Engineer: The target is transaldolase from the Parcubacteria group: MKIFIDSADINEIKKYLSWGICDGVTTNPTICLKCGVTGGIEGIKKRTIEIAKLIEPRPVSAEVTSEEPKEILKQAREYAQLAENIAVKVTITDGEGNSFLPIIRKLVSEGIKVNVTAMTTFNQAALAAKAIDAGLKENPNAKIPVPNFISIFGGRISEEQGVEQAFKVLKNIRYWLDFHKFKGIEVIVGSIRTPENVELWARTGAHILTIPPEIIAKSLLGARTKETVVQFIDDAKKSMEEIEKQQ

The starting binder is: MSVFELIEEIEDAVGEFDERNPKDNEEYIKLMNKLDDIIEEYEFRISKAVWKSGSDDEKFNEAVKEIEEEYEEKLEEFLEEFREFDKRYRR

Modelled complex:
């Protein structure tokens, strides 16, 4: 299982990279704003390049900011020219339910990596995987340093249909991808808000969890662990004092 | 409090509740769905502001300020609702 960092903070990404727990990065415009990125789309691009260089060959996801097909294509092509390890986040449909599968297929056929996001059903994930696979077959000689991604909102499925349905969707899409030998496609689970969410979604068979830095920090800590470590230090001090008295 | 400070405070409150309780509570699930809707709407509004402002930083900053004032209020209301839920659950 891989861990992606859901952040645009260079210092936090450097830290988790040095700990050996950063396998990639996901961003969006809101995360960029939170992390102090200014200058709109140009500032977002600049930060995306900085992250891409920092973590290469690991992937960084950047999100398109339009629902217009021509603009999605333009932005995705621009991102792809900035670094080889950028994956472009696109939704499976627009807000009216019109399909972006033709756009996804076209981008992948051009050698552009995608992260198809905002999916809540097995059927959506399967259709996205089919579109990605079609694009890959239309460009069989492309070198692919990073996979394409399908992102499933496990938390949203759980809220609407229960946690068992979320597990079923995630387990079934992973099984389906493996059984039919799809290549170059990995499953991301997002929407992690608590340390308990990390454990819950880790058990679904998804390839990747994308986790906010604050949740990683909370997941490291335990009140009982802190108490135990302090007791070990106190016990060691007591033992050394007794040894010194006998000398 | 800023939108991000409110989200962090909400996440702390939710995490504290989540550590102590099973996730099959229907009111809890409805609250989490409501929180997700607020955050998703906020993210959509920010993304739209990036698109519409282009390279005009002043236009972007003005749009963000208006969006943040709206969502600070929505998130403050949510935090109060969640804290009242938590109090009722503990009784």

Analyst: All structures and binding outcomes here are computed, not measured.

Engineer: Would the S47M, S55D variant bind less well than the starting design?

Analyst: Yes, it is predicted to. In helix 2, M47 rests against target T65, which serine only grazed, while loop residue D55 edges toward target E42. Those acids may repel, but either substitution could be responsible.

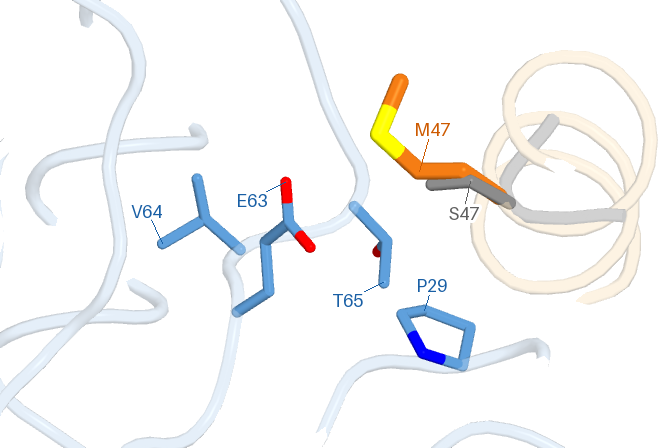
S47M near target P29, E63, V64 and T65, with the old side chain gray, the new one orange and the target's residues blue. Only one of the repeated predictions is pictured each time, with dashes for its possible hydrogen bonds; the discussion ignores those that don't recur across predictions.

Engineer: How does Y42F compare with the incumbent in affinity?

Analyst: It is predicted to outperform it and becomes the incumbent. Both rings lie against target T30 from helix 2, so the contacts don't explain the gain. Perhaps the hydroxyl is awkward to bury.

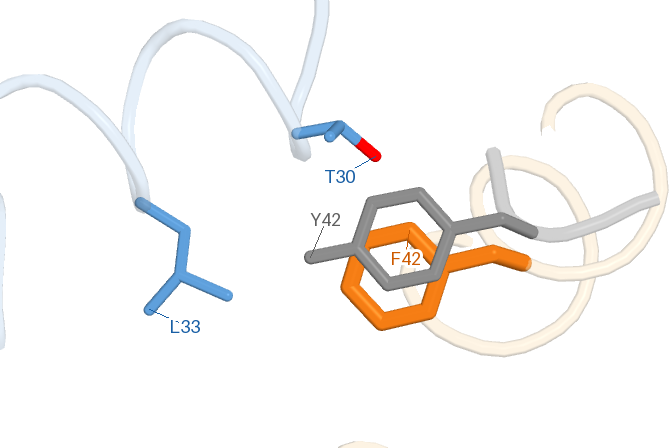
Y42F beside target T30 and L33.

Engineer: Would F4N with D37E tighten or loosen the grip?

Analyst: Loosen it greatly, in the prediction, leaving no reliable placement. F4 in helix 1 covered target T30, L33 and K34, and D37 in helix 2 formed a salt bridge with target R156. Losing the ring or lengthening the acid could each hurt.

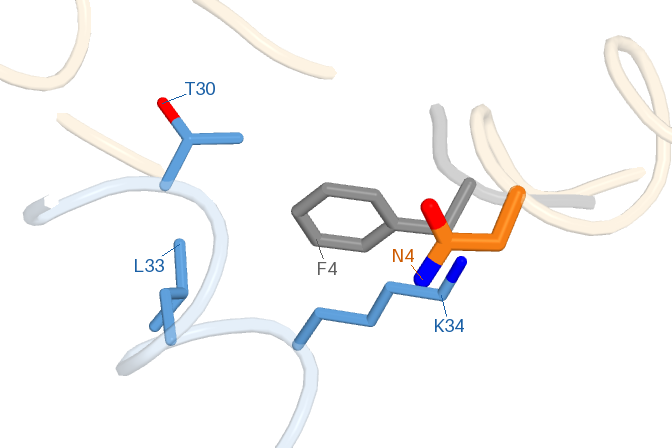
F4N beside target T30, L33 and K34.

Engineer: Suppose I29K and D36Y were present. Would binding be poorer?

Analyst: No, it should be about as good, so the incumbent stays. In helix 2, residue 29 skims target E159 either way. Y36 leans on target E159 and R193, giving up the aspartate's salt bridges to R156 and R193 but also its likely repulsion from E159. These effects may cancel.

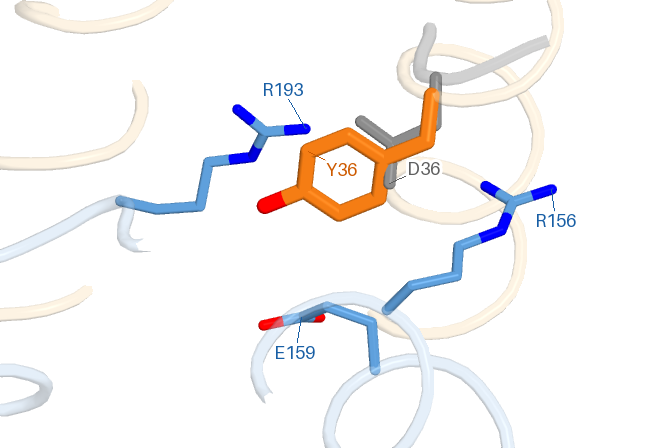
D36Y among target R156, E159 and R193.

Engineer: Were the binder to carry W51V and E68N, how would it fare?

Analyst: Far worse, by the prediction. W51 in helix 2 spans target T65, S66 and E71, whereas valine reaches only T65. Helix 3 also loses E68's faint touch on target L33. I suspect the missing ring, though it isn't isolated.

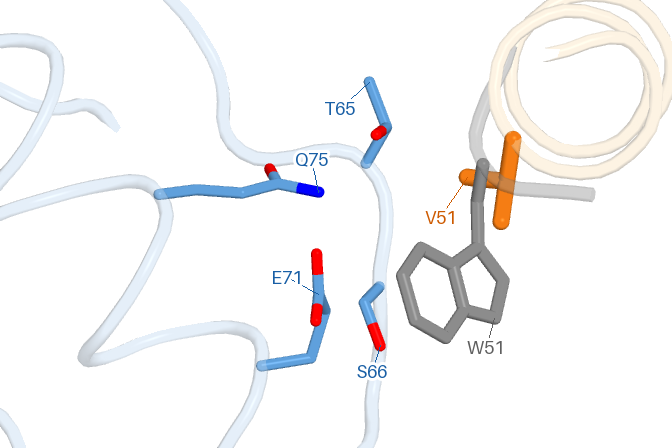
W51V near target T65, S66, E71 and Q75.

Engineer: Would the F4V, D37E variant bind less well than the incumbent?

Analyst: Yes, far less well in the model, with no dependable bound arrangement. Valine is hydrophobic but may be too small to cover target T30, L33 and K34. However, both F4 variants include D37E, so a disturbed bridge to target R156 could explain both.

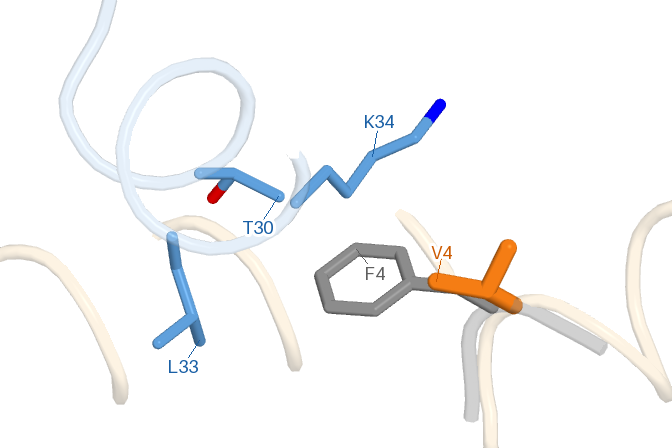
F4V beside target T30, L33 and K34.

Engineer: How does M32E with F60L compare?

Analyst: It is predicted to fall far short. In helix 2, E32 puts an acid against target E159, where methionine was neutral. In helix 3, L60 only brushes target G40, on which the ring rested. Contacts shift elsewhere too, with binder I46 leaving target P29 for T30. Both substitutions are plausible causes.

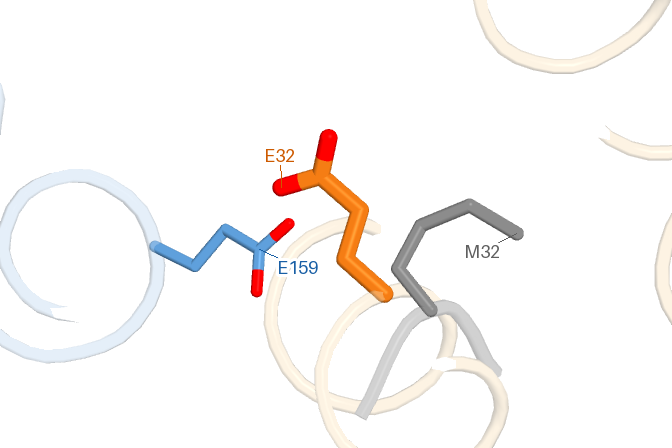
M32E beside target E159.

Engineer: Would N33K with I46H tighten or loosen the grip?

Analyst: The model has it loosening sharply, with no trustworthy docking. Both sit in helix 2, where N33 lightly met target R156, E159 and E160, and I46 nestled against target P29 and L33. Polar histidine probably suits that greasy patch poorly, though lysine may contribute.

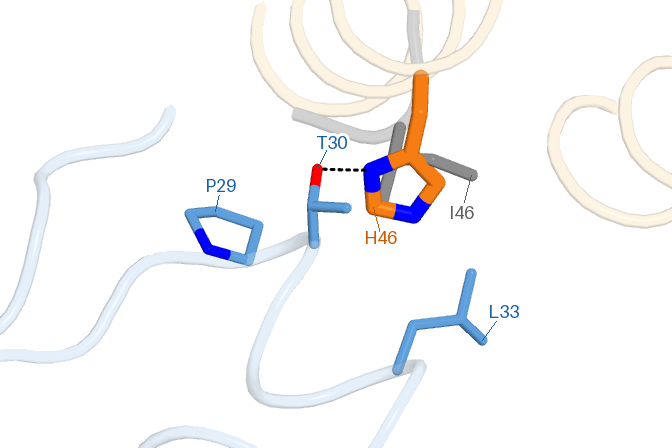
I46H near target P29, T30 and L33.

Engineer: Suppose D36S and F60Y were present. Would binding be poorer?

Analyst: No, it is predicted to improve, and both are carried forward. S36 gives up the salt bridges but stays against target R156 and hydrogen bonds to E159, which aspartate likely repelled. Y60 extends the ring's coverage from target G40 to G39, and binder N61 gains a hydrogen bond to the G39 backbone. This round can't divide the credit.

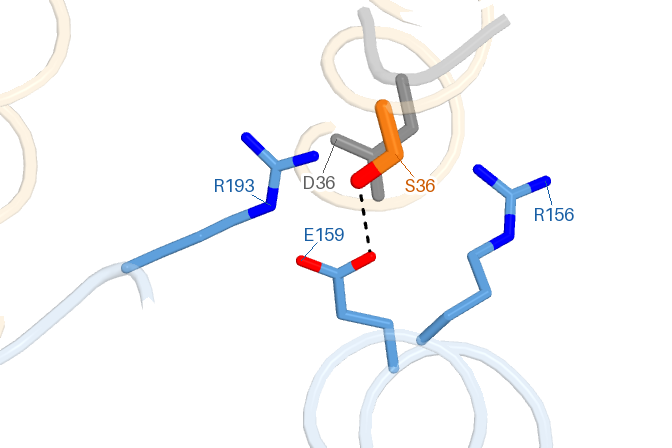
D36S among target R156, E159 and R193.

Engineer: Were the binder to carry N33G, how would it fare?

Analyst: Likely on par with the incumbent, which stays. Asparagine's hydrogen bond to the backbone of target E159 gives way to one from glycine's backbone to target R156. Binder N61 also loses its bond to target G39, so neither lost bond looks essential.

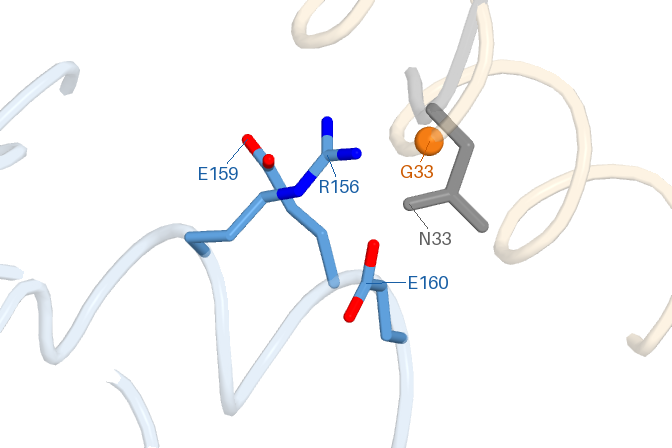
N33G near target R156, E159 and E160.

Engineer: Would the E40D variant bind less well?

Analyst: No, about as well by the prediction, and it isn't kept. The shorter acid still reaches from helix 2 to form the salt bridge with target R156.

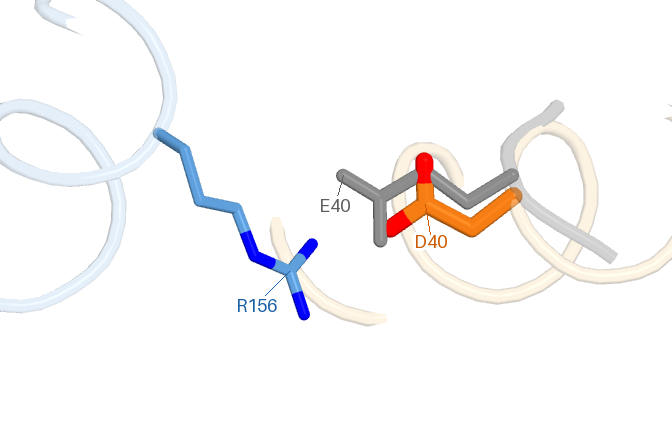
E40D beside target R156.

Engineer: How does I39A with E68Y compare?

Analyst: It is predicted to fall far short, with no convincing bound position. Binder I39, in helix 2, only grazed target R193, as E68 did target L33, so the contacts don't explain this. Alanine might weaken the binder's own core, or tyrosine might crowd the interface.

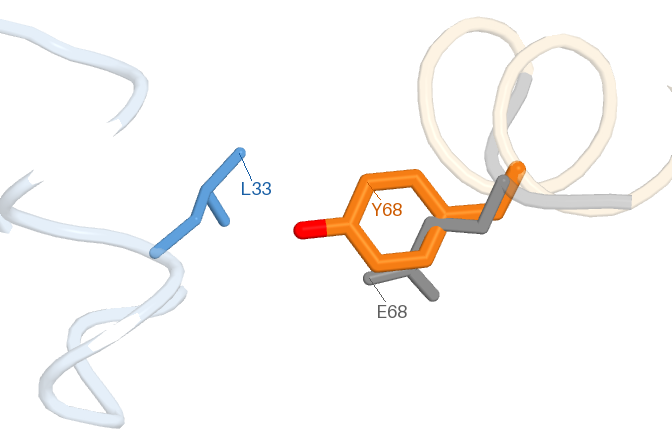
E68Y beside target L33.

Engineer: Would E11N with E40R tighten or loosen the grip?

Analyst: Neither, the model suggests, so the incumbent stays. In helix 1, residue 11 loses a marginal contact with target K218. R40 replaces the salt bridge to target R156 with contact between like charges. That this is tolerated suggests the bridge is dispensable.

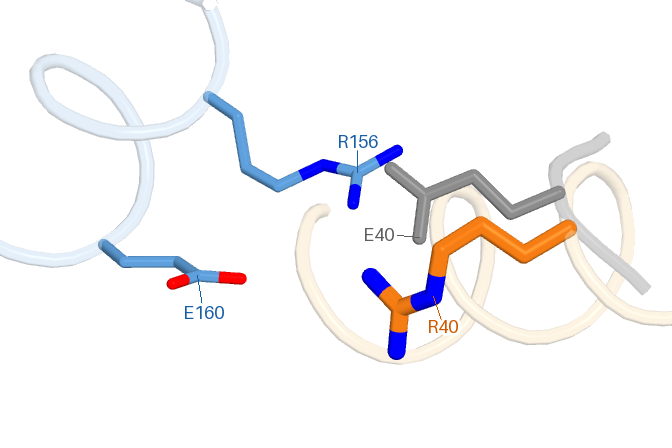
E40R near target R156 and E160.

Engineer: Suppose Y60Q were present. Would binding be poorer?

Analyst: Yes, much poorer in the prediction. Tyrosine covered target G39 and G40, while glutamine hardly reaches G40. Binder S36, I46 and V50 also lose their packing against target R156, P29 and I41, respectively. Glycines leave the backbone exposed, and a flat ring probably seats there better than a flexible chain.

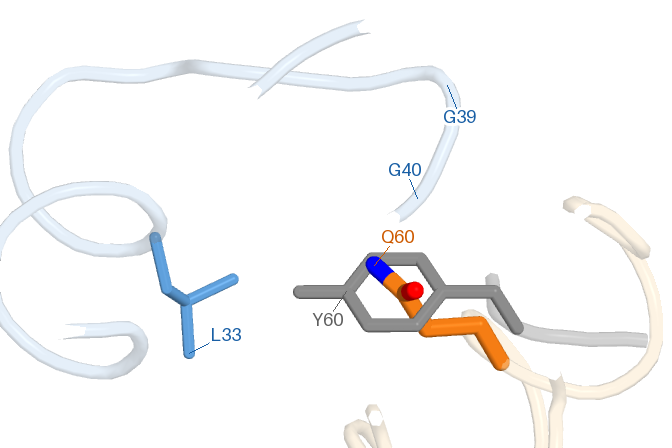
Y60Q near target L33, G39 and G40.

Engineer: Were the binder to carry F42Y and D57G, how would it fare?

Analyst: Likely on par, so neither is kept. Y42 still meets target T30, G57 in helix 3 loses most of aspartate's contact with target G39, and binder S36 gains a hydrogen bond to target R156. Phenylalanine's earlier advantage may depend on context or be masked by D57G.

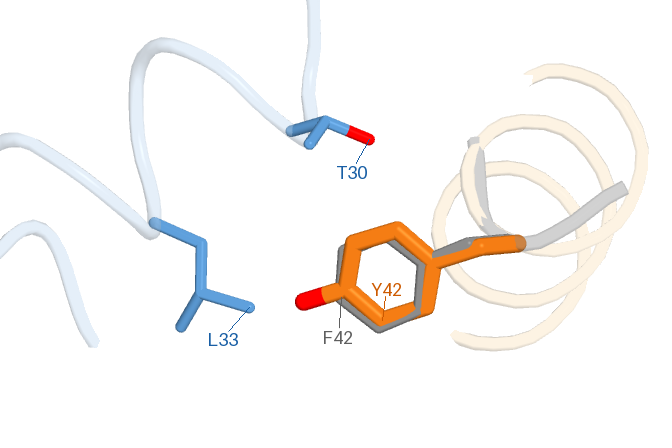
F42Y beside target T30 and L33.

Engineer: Would the Y60F variant bind less well?

Analyst: Yes, it is predicted to. Phenylalanine keeps target G40 but loses G39, and binder N61's hydrogen bond disappears. This isolates a benefit of tyrosine's hydroxyl. Since N33G lost the same bond harmlessly, the wider coverage is the likelier reason.

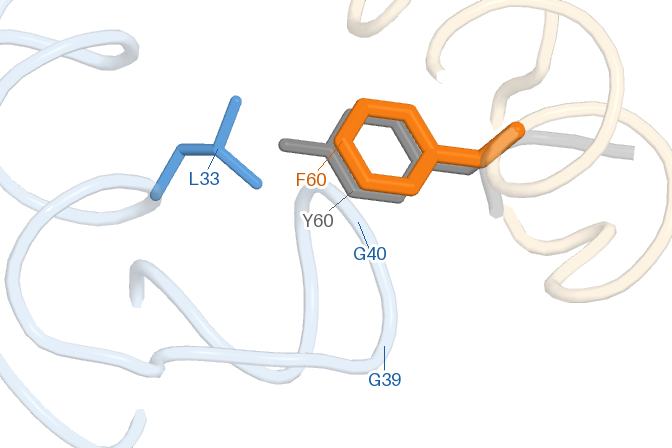
Y60F near target L33, G39 and G40.

Engineer: How does E19R with I29R compare?

Analyst: It is predicted to outperform the incumbent and replaces it. In helix 1, E19 had no lasting partner, but R19 lies along target E196 and forms a salt bridge. R29 settles against target E159, which isoleucine only skimmed. Long, positive side chains plausibly suit these acids, though neither is isolated and I29K brought no gain alongside D36Y.

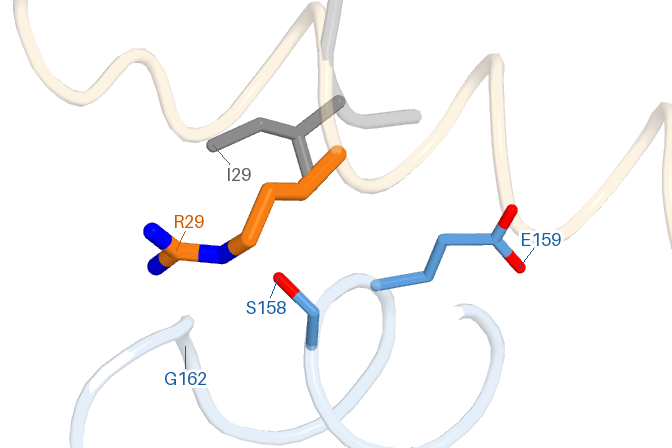
I29R near target S158, E159 and G162.

Engineer: Would F42N tighten or loosen the grip?

Analyst: Loosen it greatly, the model says. Asparagine scarcely reaches target T30, and binder F4 loses its hold on target T30 and L33. A ring at 42, whether phenylalanine or tyrosine, seems to support that whole patch.

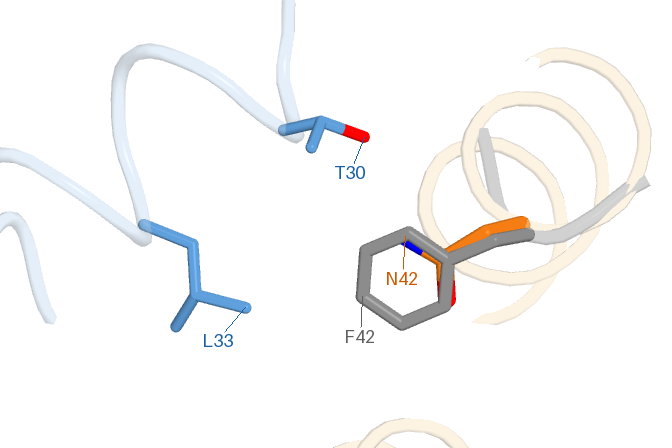
F42N beside target T30 and L33.

Engineer: Which design is best overall?

Analyst: The one carrying E19R, I29R, D36S, Y42F and F60Y, predicted to bind far better than the start, with a confidently modelled interface: MSVFELIEEIEDAVGEFDRRNPKDNEEYRKLMNKLSDIIEEFEFRISKAVWKSGSDDEKYNEAVKEIEEEYEEKLEEFLEEFREFDKRYRR

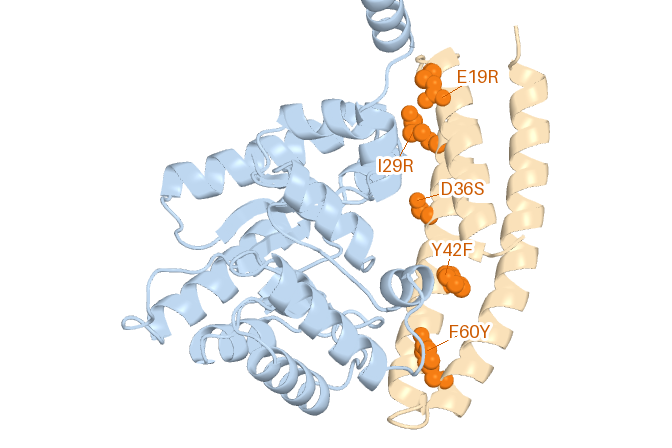
The final complex, with the target pale blue, the binder pale orange and side chains that differ from the start as orange spheres.

Engineer: What does this target want from a binder?

Analyst: The predictions most clearly favor an aromatic ring at binder position 42 against target T30, and tyrosine at 60 over target G39 and G40. They also favor keeping hydrophobic F4 and I46 around target L33, and W51 across target T65, S66 and E71, though these changed only in paired substitutions.

On the charged side, they favor arginines at binder 19 and 29 facing target E196 and E159, with neutral M32 and small, polar S36 near E159, all on evidence from pairs. D37 is safest left opposite target R156, while binder positions 33 and 40 appear tolerant. The things to avoid are trading the rings for smaller or flexible side chains, putting polar groups into the hydrophobic patch, and adding acids beside the target's own.